# Nanobody swaps against an antibiotic biosynthesis monooxygenase

The surface this nanobody covers, on an antibiotic biosynthesis monooxygenase from Burkholderiales, is mostly helical, with a few loop residues and part of a strand. It mixes hydrophobic side chains with glutamines and acidic groups.

Target sequence: MQYTVALQDFPEIPADVRQQAERRYGKTLEKALGGADEVGIAYRAWTNAEDSSEDELSADDRTQALRWQKAAMKAQTEGFNGLGEAPEAYFEIKLVR

Starting nanobody: EVQLVESGGGLVQPGGSLRLSCAASGFTLNVFSWIGWVRRAPGKGEELVARVQIGLGYTSYADSVKGRFTISADISKNTAYLQMNSLRVEDTAVYYCAKLRSRESDIERGVEYWGQGTLVTVSS

Predicted starting complex, target first:
């Protein structure tokens, strides 16, 4: 399972700086979650958790979604490191395949 | 029973400030939640004014309110807020709190639960 990382809504950012931020974000996720496949599993659980009512979420999905939340917080800290303020900027994950 | 109850609306002069509150009951705002504010002005459709993903802190705002409005949430109080500063006559609307399903910006597809609405009138 593969995924892409795109930094969105950051104004006036050079392409090389954006790509470095995207790489920092992705590497931090993979380190925290245990590899690219684990990133995909946790992210899918996260999107299920965002889209579900609380009592519809399985215990396994809740566990994985919480793993995602912790990893993503760390990853956004590392991805934005050294960049200026952009309060609406975010890193977007898209699962491929 | 799921409810979203807004408060804090009222009459204010241009340039003034209001803070809207949205108390949730029957469900829990948590780190997985998106919550937002939708407004309906007279003669206009619905506008998603602000939203936040609580666990990650991602926010977005309509261009018409950027720099003036701030959304926040307090999980311990099961409550979301909209701080509205530098109010203008065109901000006059009924404001609805909305529990959102995801980042989806399409209001019809993206709203899970609607609040009752609170009227904000900006007039001198």
């Amino acid at each position: 399972m593969q995924y892409t990382v795109a930094l969105q809504d950051f104004p006036e950012i050079p392409a090389d700086v954006r790509q470095q931020a995207e790489r920092r974000y992705g590497k931090t996720l993979e380190k925290a979650l245990g590899g690219a496949d684990e990133v995909g599993i946790a992210y899918r659980a996260w999107t299920n958790a965002e889209d579900s009512s609380e009592d519809e979420l399985s215990a396994d999905d809740r566990t994985q979604a919480l793993r995602w939340q912790k990893a993503a917080m760390k990853a956004q800290t590392e991805g934005f490191n050294g960049l200026g303020e952009a309060p609406e900027a975010y890193f977007e994950i898209k699962l491929v395949r | 029973e799921v409810q979203l109850v807004e408060s804090g609306g009222g009459l204010v002069q241009p340039g003034g400030s209001l803070r809207l509150s949205c108390a949730a009951s029957g469900f829990t705002l948590n780190v997985f939640s998106w919550i937002g504010w939708v407004r309906r002005a007279p003669g206009k459709g619905e506008e998603l004014v602000a939203r936040v993903q609580i666990g990650l802190g991602y926010t977005s705002y309509a261009d018409s309110v950027k720099g003036r409005f701030t959304i926040s949430a307090d999980i311990s109080k099961n409550t979301a807020y909209l701080q509205m500063n530098s109010l203008r006559v065109e901000d006059t609307a009924v404001y609805y709190c909305a529990k959102l399903r995801s980042r989806e910006s399409d209001i019809e597809r993206g709203v899970e639960y609607w609040g009752q609405g609170t009227l904000v009138t900006v007039s001198s």

All structures and binding effects here come from computer prediction, not from experiment. Numbering runs sequentially along each chain, without an antibody scheme. Each round alters the parent, the best binder so far.

## Round 1: serine 102 to glycine

What should we expect from this CDR3 swap?

Result: Binding likely improves, and Gly102 is kept. Ser102 only grazes the target's Asp51, and glycine makes no lasting contact. The loop may benefit from extra room or backbone freedom.

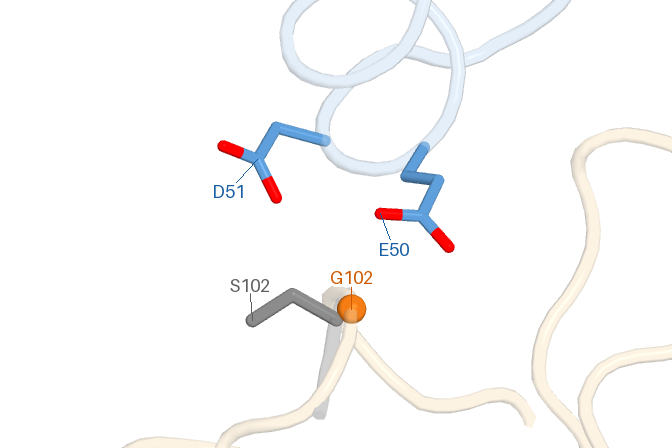
Serine 102 to glycine, with the old side chain gray, the new residue orange, and target Glu50 and Asp51 blue. Only one of the repeated predictions is pictured each time, with dashes for its possible hydrogen bonds; some don't hold up in repeat predictions, and the text doesn't count them.

## Round 2: valine 31 to isoleucine

Is an extra carbon in CDR1 positive, negative or neutral for affinity?

Result: Negative, by prediction, so Val31 stays. Valine rests against the target's Gln69. Isoleucine also reaches Leu66, but the binder's Tyr58 loses its packing against target Glu88. Added bulk may nudge the whole interface.

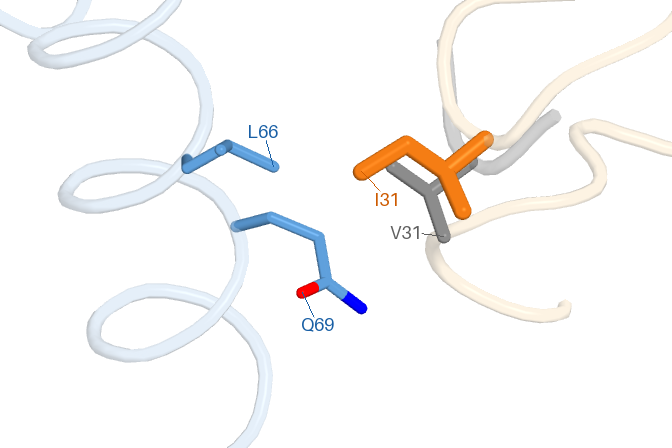
Valine 31 to isoleucine, with target Leu66 and Gln69.

## Round 3: tyrosine 58 to histidine, arginine 101 to lysine

Do these CDR2 and CDR3 swaps diminish binding?

Result: No, predicted binding is enhanced, and both carry forward. His58 keeps tyrosine's contact with target Tyr90 but releases Glu88. Lys101 drops arginine's faint contact with target Glu50 and Asp51. Elsewhere, the binder's Gln53 and Thr59 gain hydrogen bonds to target Glu50 and the Pro87 backbone, respectively, and its Tyr61 settles against Glu88. Neither swap can claim the credit alone.

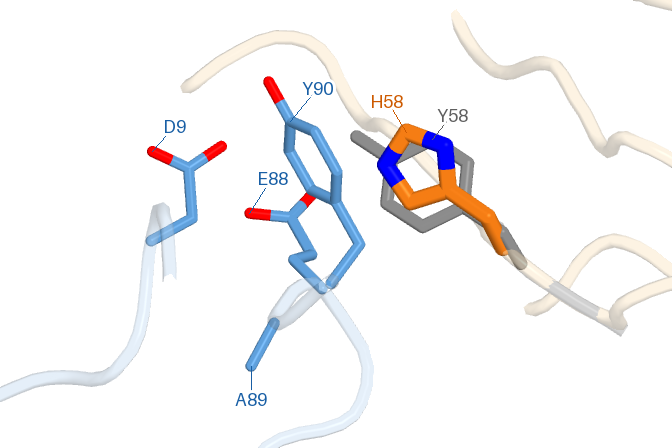
Tyrosine 58 to histidine, with target Glu88, Ala89 and Tyr90.

## Round 4: threonine 28 to tyrosine

How should this aromatic CDR1 variant compare with the parent?

Result: Binding is likely impaired, so Thr28 remains. Threonine brushes the target's Glu54, while tyrosine finds no stable partner. The binder's Val31, Phe32 and Thr59 lose contact with target Gln69, Arg62 and Pro87, respectively, suggesting a disturbance that spreads.

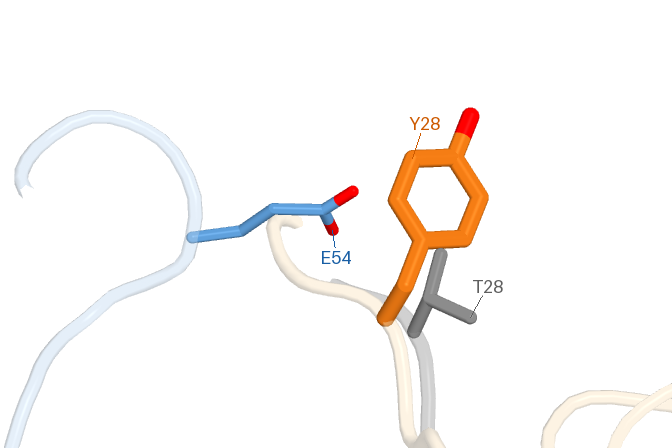
Threonine 28 to tyrosine, with target Glu54.

## Round 5: valine 31 to isoleucine, leucine 56 to phenylalanine

Is enlarging these CDR1 and CDR2 residues positive, negative or neutral?

Result: Strongly negative for predicted affinity, and the parent stands. In the parent, Val31 meets target Gln69, while Leu56 nestles among target Trp46, Gln69 and Met73 and makes a backbone hydrogen bond to Gln76. The variant cannot be placed reliably. A rigid ring may not fit leucine's niche, though Ile31 is already unfavorable alone.

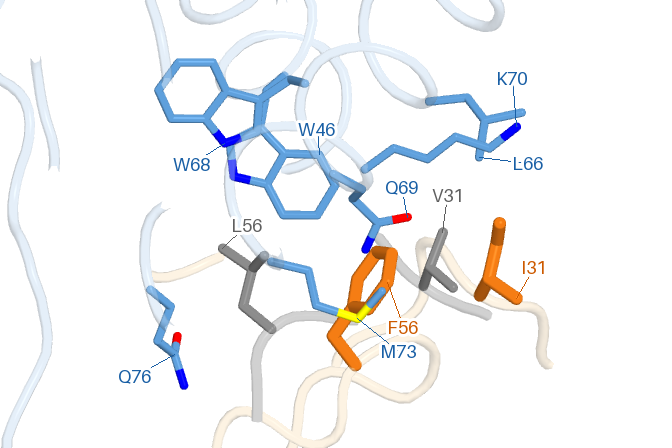
Valine 31 to isoleucine and leucine 56 to phenylalanine, with target Trp46, Leu66, Gln69 and Met73.

## Round 6: arginine 103 to asparagine

Does removing this CDR3 charge diminish binding?

Result: No, computed binding is about the same, and the parent keeps Arg103. Arginine only skims target Glu50 and Tyr90, and asparagine holds nothing steadily, so there seems little to lose in this parent.

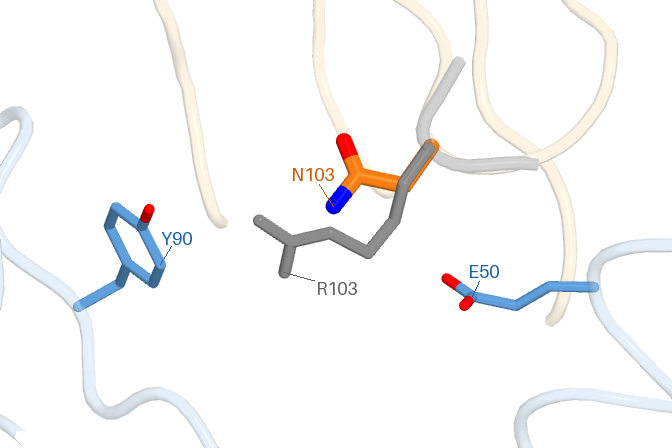
Arginine 103 to asparagine, with target Glu50 and Tyr90.

## Round 7: glycine 102 to phenylalanine

What is the expected outcome of a large ring here in CDR3?

Result: Likely weaker binding, so Gly102 stays. Phenylalanine presses against target Glu50 and Asp51, which glycine hardly reaches, while the binder's Phe32 loses target Arg62. Covering carboxylates with a hydrophobic ring probably costs them favorable contact with water.

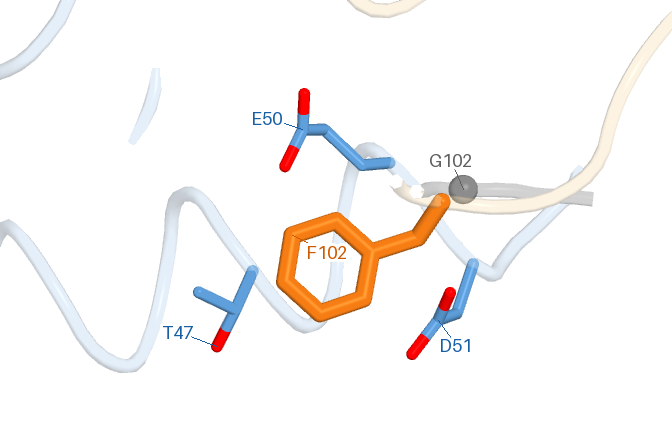
Glycine 102 to phenylalanine, with target Thr47, Glu50 and Asp51.

## Round 8: glycine 55 to proline

Is stiffening CDR2 positive, negative or neutral for affinity?

Result: Strongly negative in the model, and the swap is dropped. Gly55 hydrogen-bonds through its backbone to target Gln69, whereas the variant has no dependable binding arrangement. Proline lacks an amide hydrogen and restricts the backbone, and either could disrupt this loop.

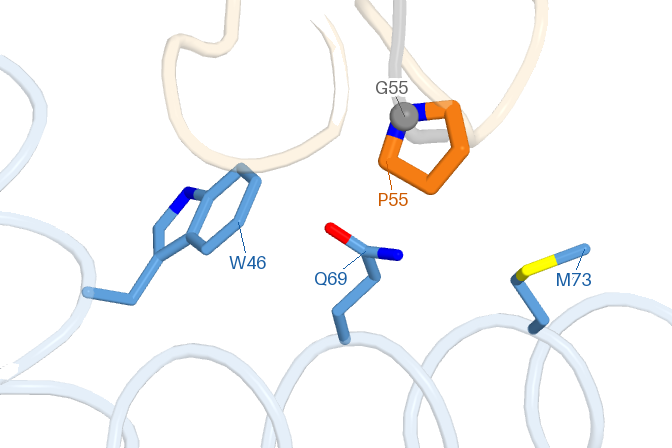
Glycine 55 to proline, with target Trp46, Gln69 and Met73.

## Round 9: glycine 55 to tyrosine, leucine 56 to isoleucine

Is binding diminished when these CDR2 neighbors change together?

Result: Yes, predicted binding falls sharply, and neither is kept. The original pair makes backbone hydrogen bonds to target Gln69 and Gln76, with leucine against Trp46 and Met73. The variant's placement is uncertain. Tyrosine's bulk, isoleucine's branching near the backbone, or both may be responsible.

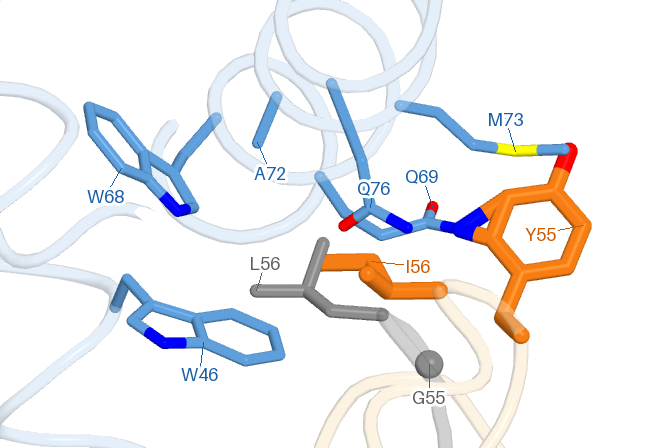
Glycine 55 to tyrosine and leucine 56 to isoleucine, with target Trp46, Gln69, Met73 and Gln76.

## Round 10: threonine 28 to tyrosine, phenylalanine 32 to tryptophan

How should this bulkier CDR1 fare against the parent?

Result: Binding is likely much impaired, so the parent stands. Phe32 lies among target Trp46, Ala49, Arg62, Ala65 and Leu66, but no convincing complex emerges for the variant. Tryptophan may overfill that space, although Tyr28 carries its own penalty.

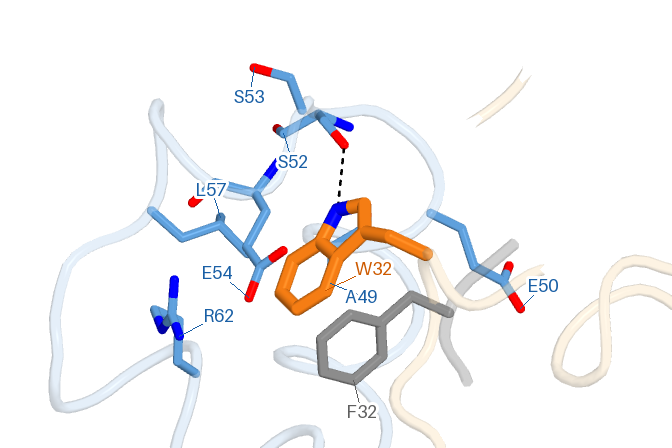
Phenylalanine 32 to tryptophan, with target Ala49, Leu57 and Arg62.

## Round 11: histidine 58 to phenylalanine

Is a nonpolar ring here in CDR2 positive, negative or neutral?

Result: Negative for modelled affinity, so His58 stays. Phenylalanine keeps target Tyr90 and, like tyrosine, leans on Glu88. The contacts that binder Gln53, Thr59 and Tyr61 gain in round 3 disappear. Histidine's smaller ring plausibly lets its neighbors settle closer.

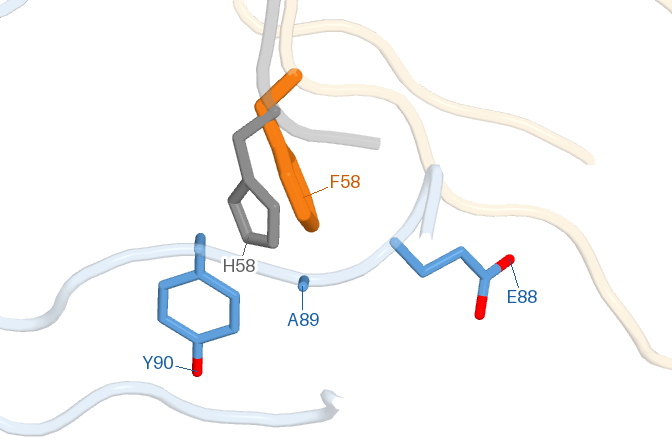
Histidine 58 to phenylalanine, with target Glu88, Ala89 and Tyr90.

## Round 12: threonine 28 to histidine

Does this polar ring in CDR1 diminish binding?

Result: No, expected binding is essentially unchanged, and Thr28 remains. Histidine turns a glancing contact with target Glu54 into packing and a hydrogen bond, but binder Thr59 loses its bond to target Pro87. Gain and loss may cancel.

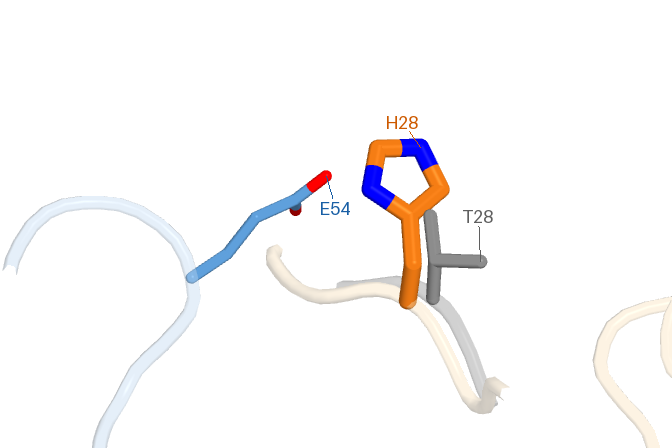
Threonine 28 to histidine, with target Glu54.

## Round 13: glutamine 53 to leucine

What should we expect when this CDR2 residue turns hydrophobic?

Result: Likely far weaker binding, so Gln53 stays. Glutamine lies against target Trp46 and hydrogen-bonds to Glu50. Leucine touches both but cannot form that bond, and the binder shifts. The carboxylate appears to prefer a polar neighbor.

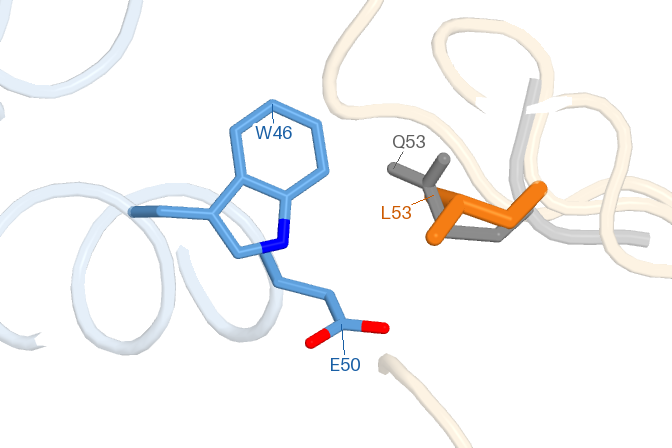
Glutamine 53 to leucine, with target Trp46 and Glu50.

## Round 14: leucine 56 to phenylalanine, threonine 59 to aspartate

Is this CDR2 pair positive, negative or neutral for affinity?

Result: Strongly negative, as computed, and both are discarded. The binder docks differently: Phe56 meets target Trp46, Ala49 and Glu50, abandoning leucine's partners Gln69, Met73 and Gln76. Asp59 loses threonine's bond to target Pro87. Crowding by the ring or repulsion between aspartate and target Glu88 could contribute.

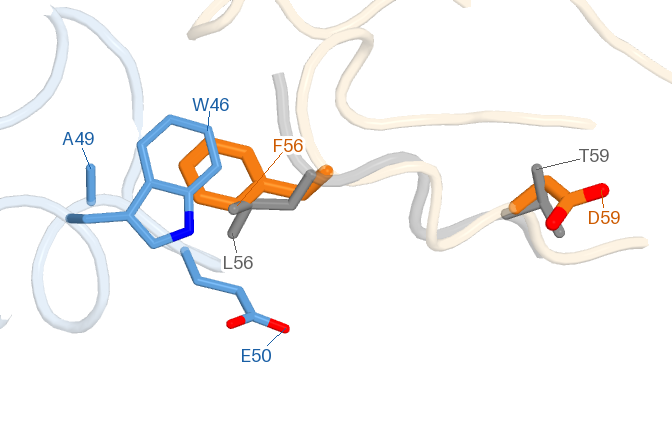
Leucine 56 to phenylalanine and threonine 59 to aspartate, with the old binder laid onto the new pose beside target Trp46, Ala49 and Glu50.

## Round 15: leucine 100 to phenylalanine

Is binding diminished by this larger CDR3 residue?

Result: No, it is predicted to strengthen, and Phe100 joins the parent. Neither side chain steadily touches the target. However, binder Arg103 now lies against target Thr47 and Glu50 and makes a backbone hydrogen bond to Asp51, so phenylalanine may reposition the loop. Meanwhile, binder Phe32 loses target Arg62, and binder Gln53 its bond to Glu50, which is evidently dispensable here.

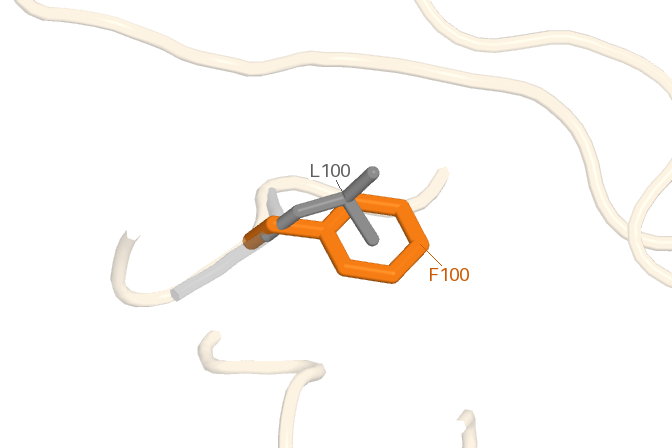
Leucine 100 to phenylalanine, with no target residue near enough to draw.

## Round 16: arginine 103 to lysine

How should a CDR3 swap that preserves charge compare?

Result: Binding is likely impaired, so Arg103 stays. Lysine retains the backbone bond to target Asp51 but loses the salt bridge and the packing against Thr47, Glu50 and Asp51, although binder Gln53 regains its bond to Glu50. Unlike in round 6, arginine is closely engaged, so its broad guanidinium group probably matters now.

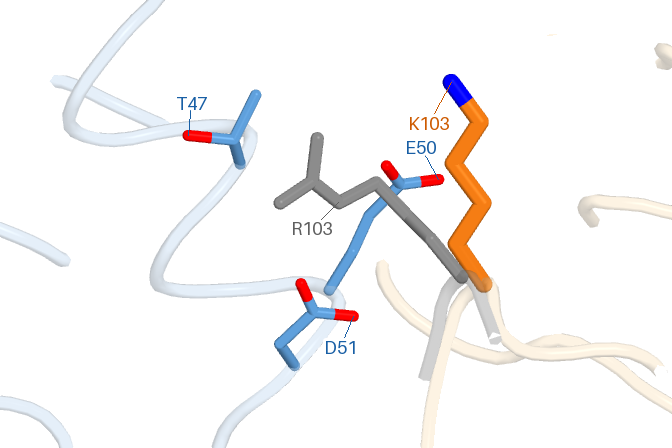
Arginine 103 to lysine, with target Thr47, Glu50 and Asp51.

## What does this target want?

The best design combines tyrosine 58 to histidine, leucine 100 to phenylalanine, arginine 101 to lysine and serine 102 to glycine. It is predicted to bind far better than the start, with a confidently modelled interface.

Final nanobody: EVQLVESGGGLVQPGGSLRLSCAASGFTLNVFSWIGWVRRAPGKGEELVARVQIGLGHTSYADSVKGRFTISADISKNTAYLQMNSLRVEDTAVYYCAKFKGRESDIERGVEYWGQGTLVTVSS

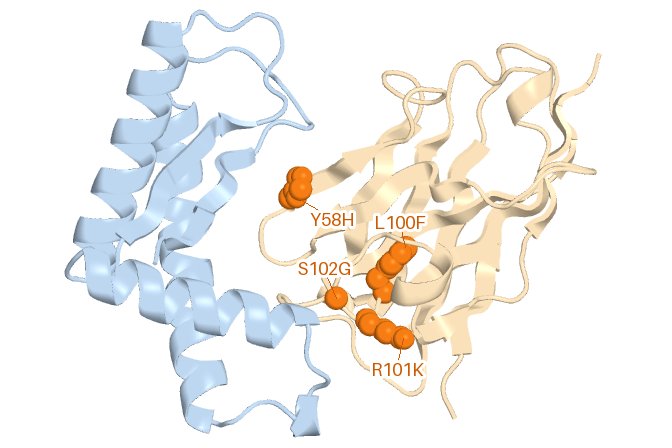
The final complex, with the target pale blue, the binder pale orange and side chains that differ from the start as orange spheres.

On the target's helices, the predictions favor closely fitted hydrophobic residues from the binder: Val31, Phe32 and Leu56. They also favor keeping its flexible Gly55 and polar Gln53, while its Trp34, never varied, hydrogen-bonds to target Glu50.

Near target Pro87, Glu88 and Tyr90, the favored binder offers a compact His58, hydrogen bonds from Thr59 and Tyr61, and a salt bridge from Lys66. Facing the target's acidic Glu50 and Asp51, it offers a minimal Gly102 and a positive Arg103, apparently positioned by Phe100.

The predictions argue against crowding the helical face, putting tyrosine at binder position 28, or setting hydrophobic side chains against the target's carboxylates. They favor judging each swap across the whole interface, since a local gain in contact often comes with a loss elsewhere.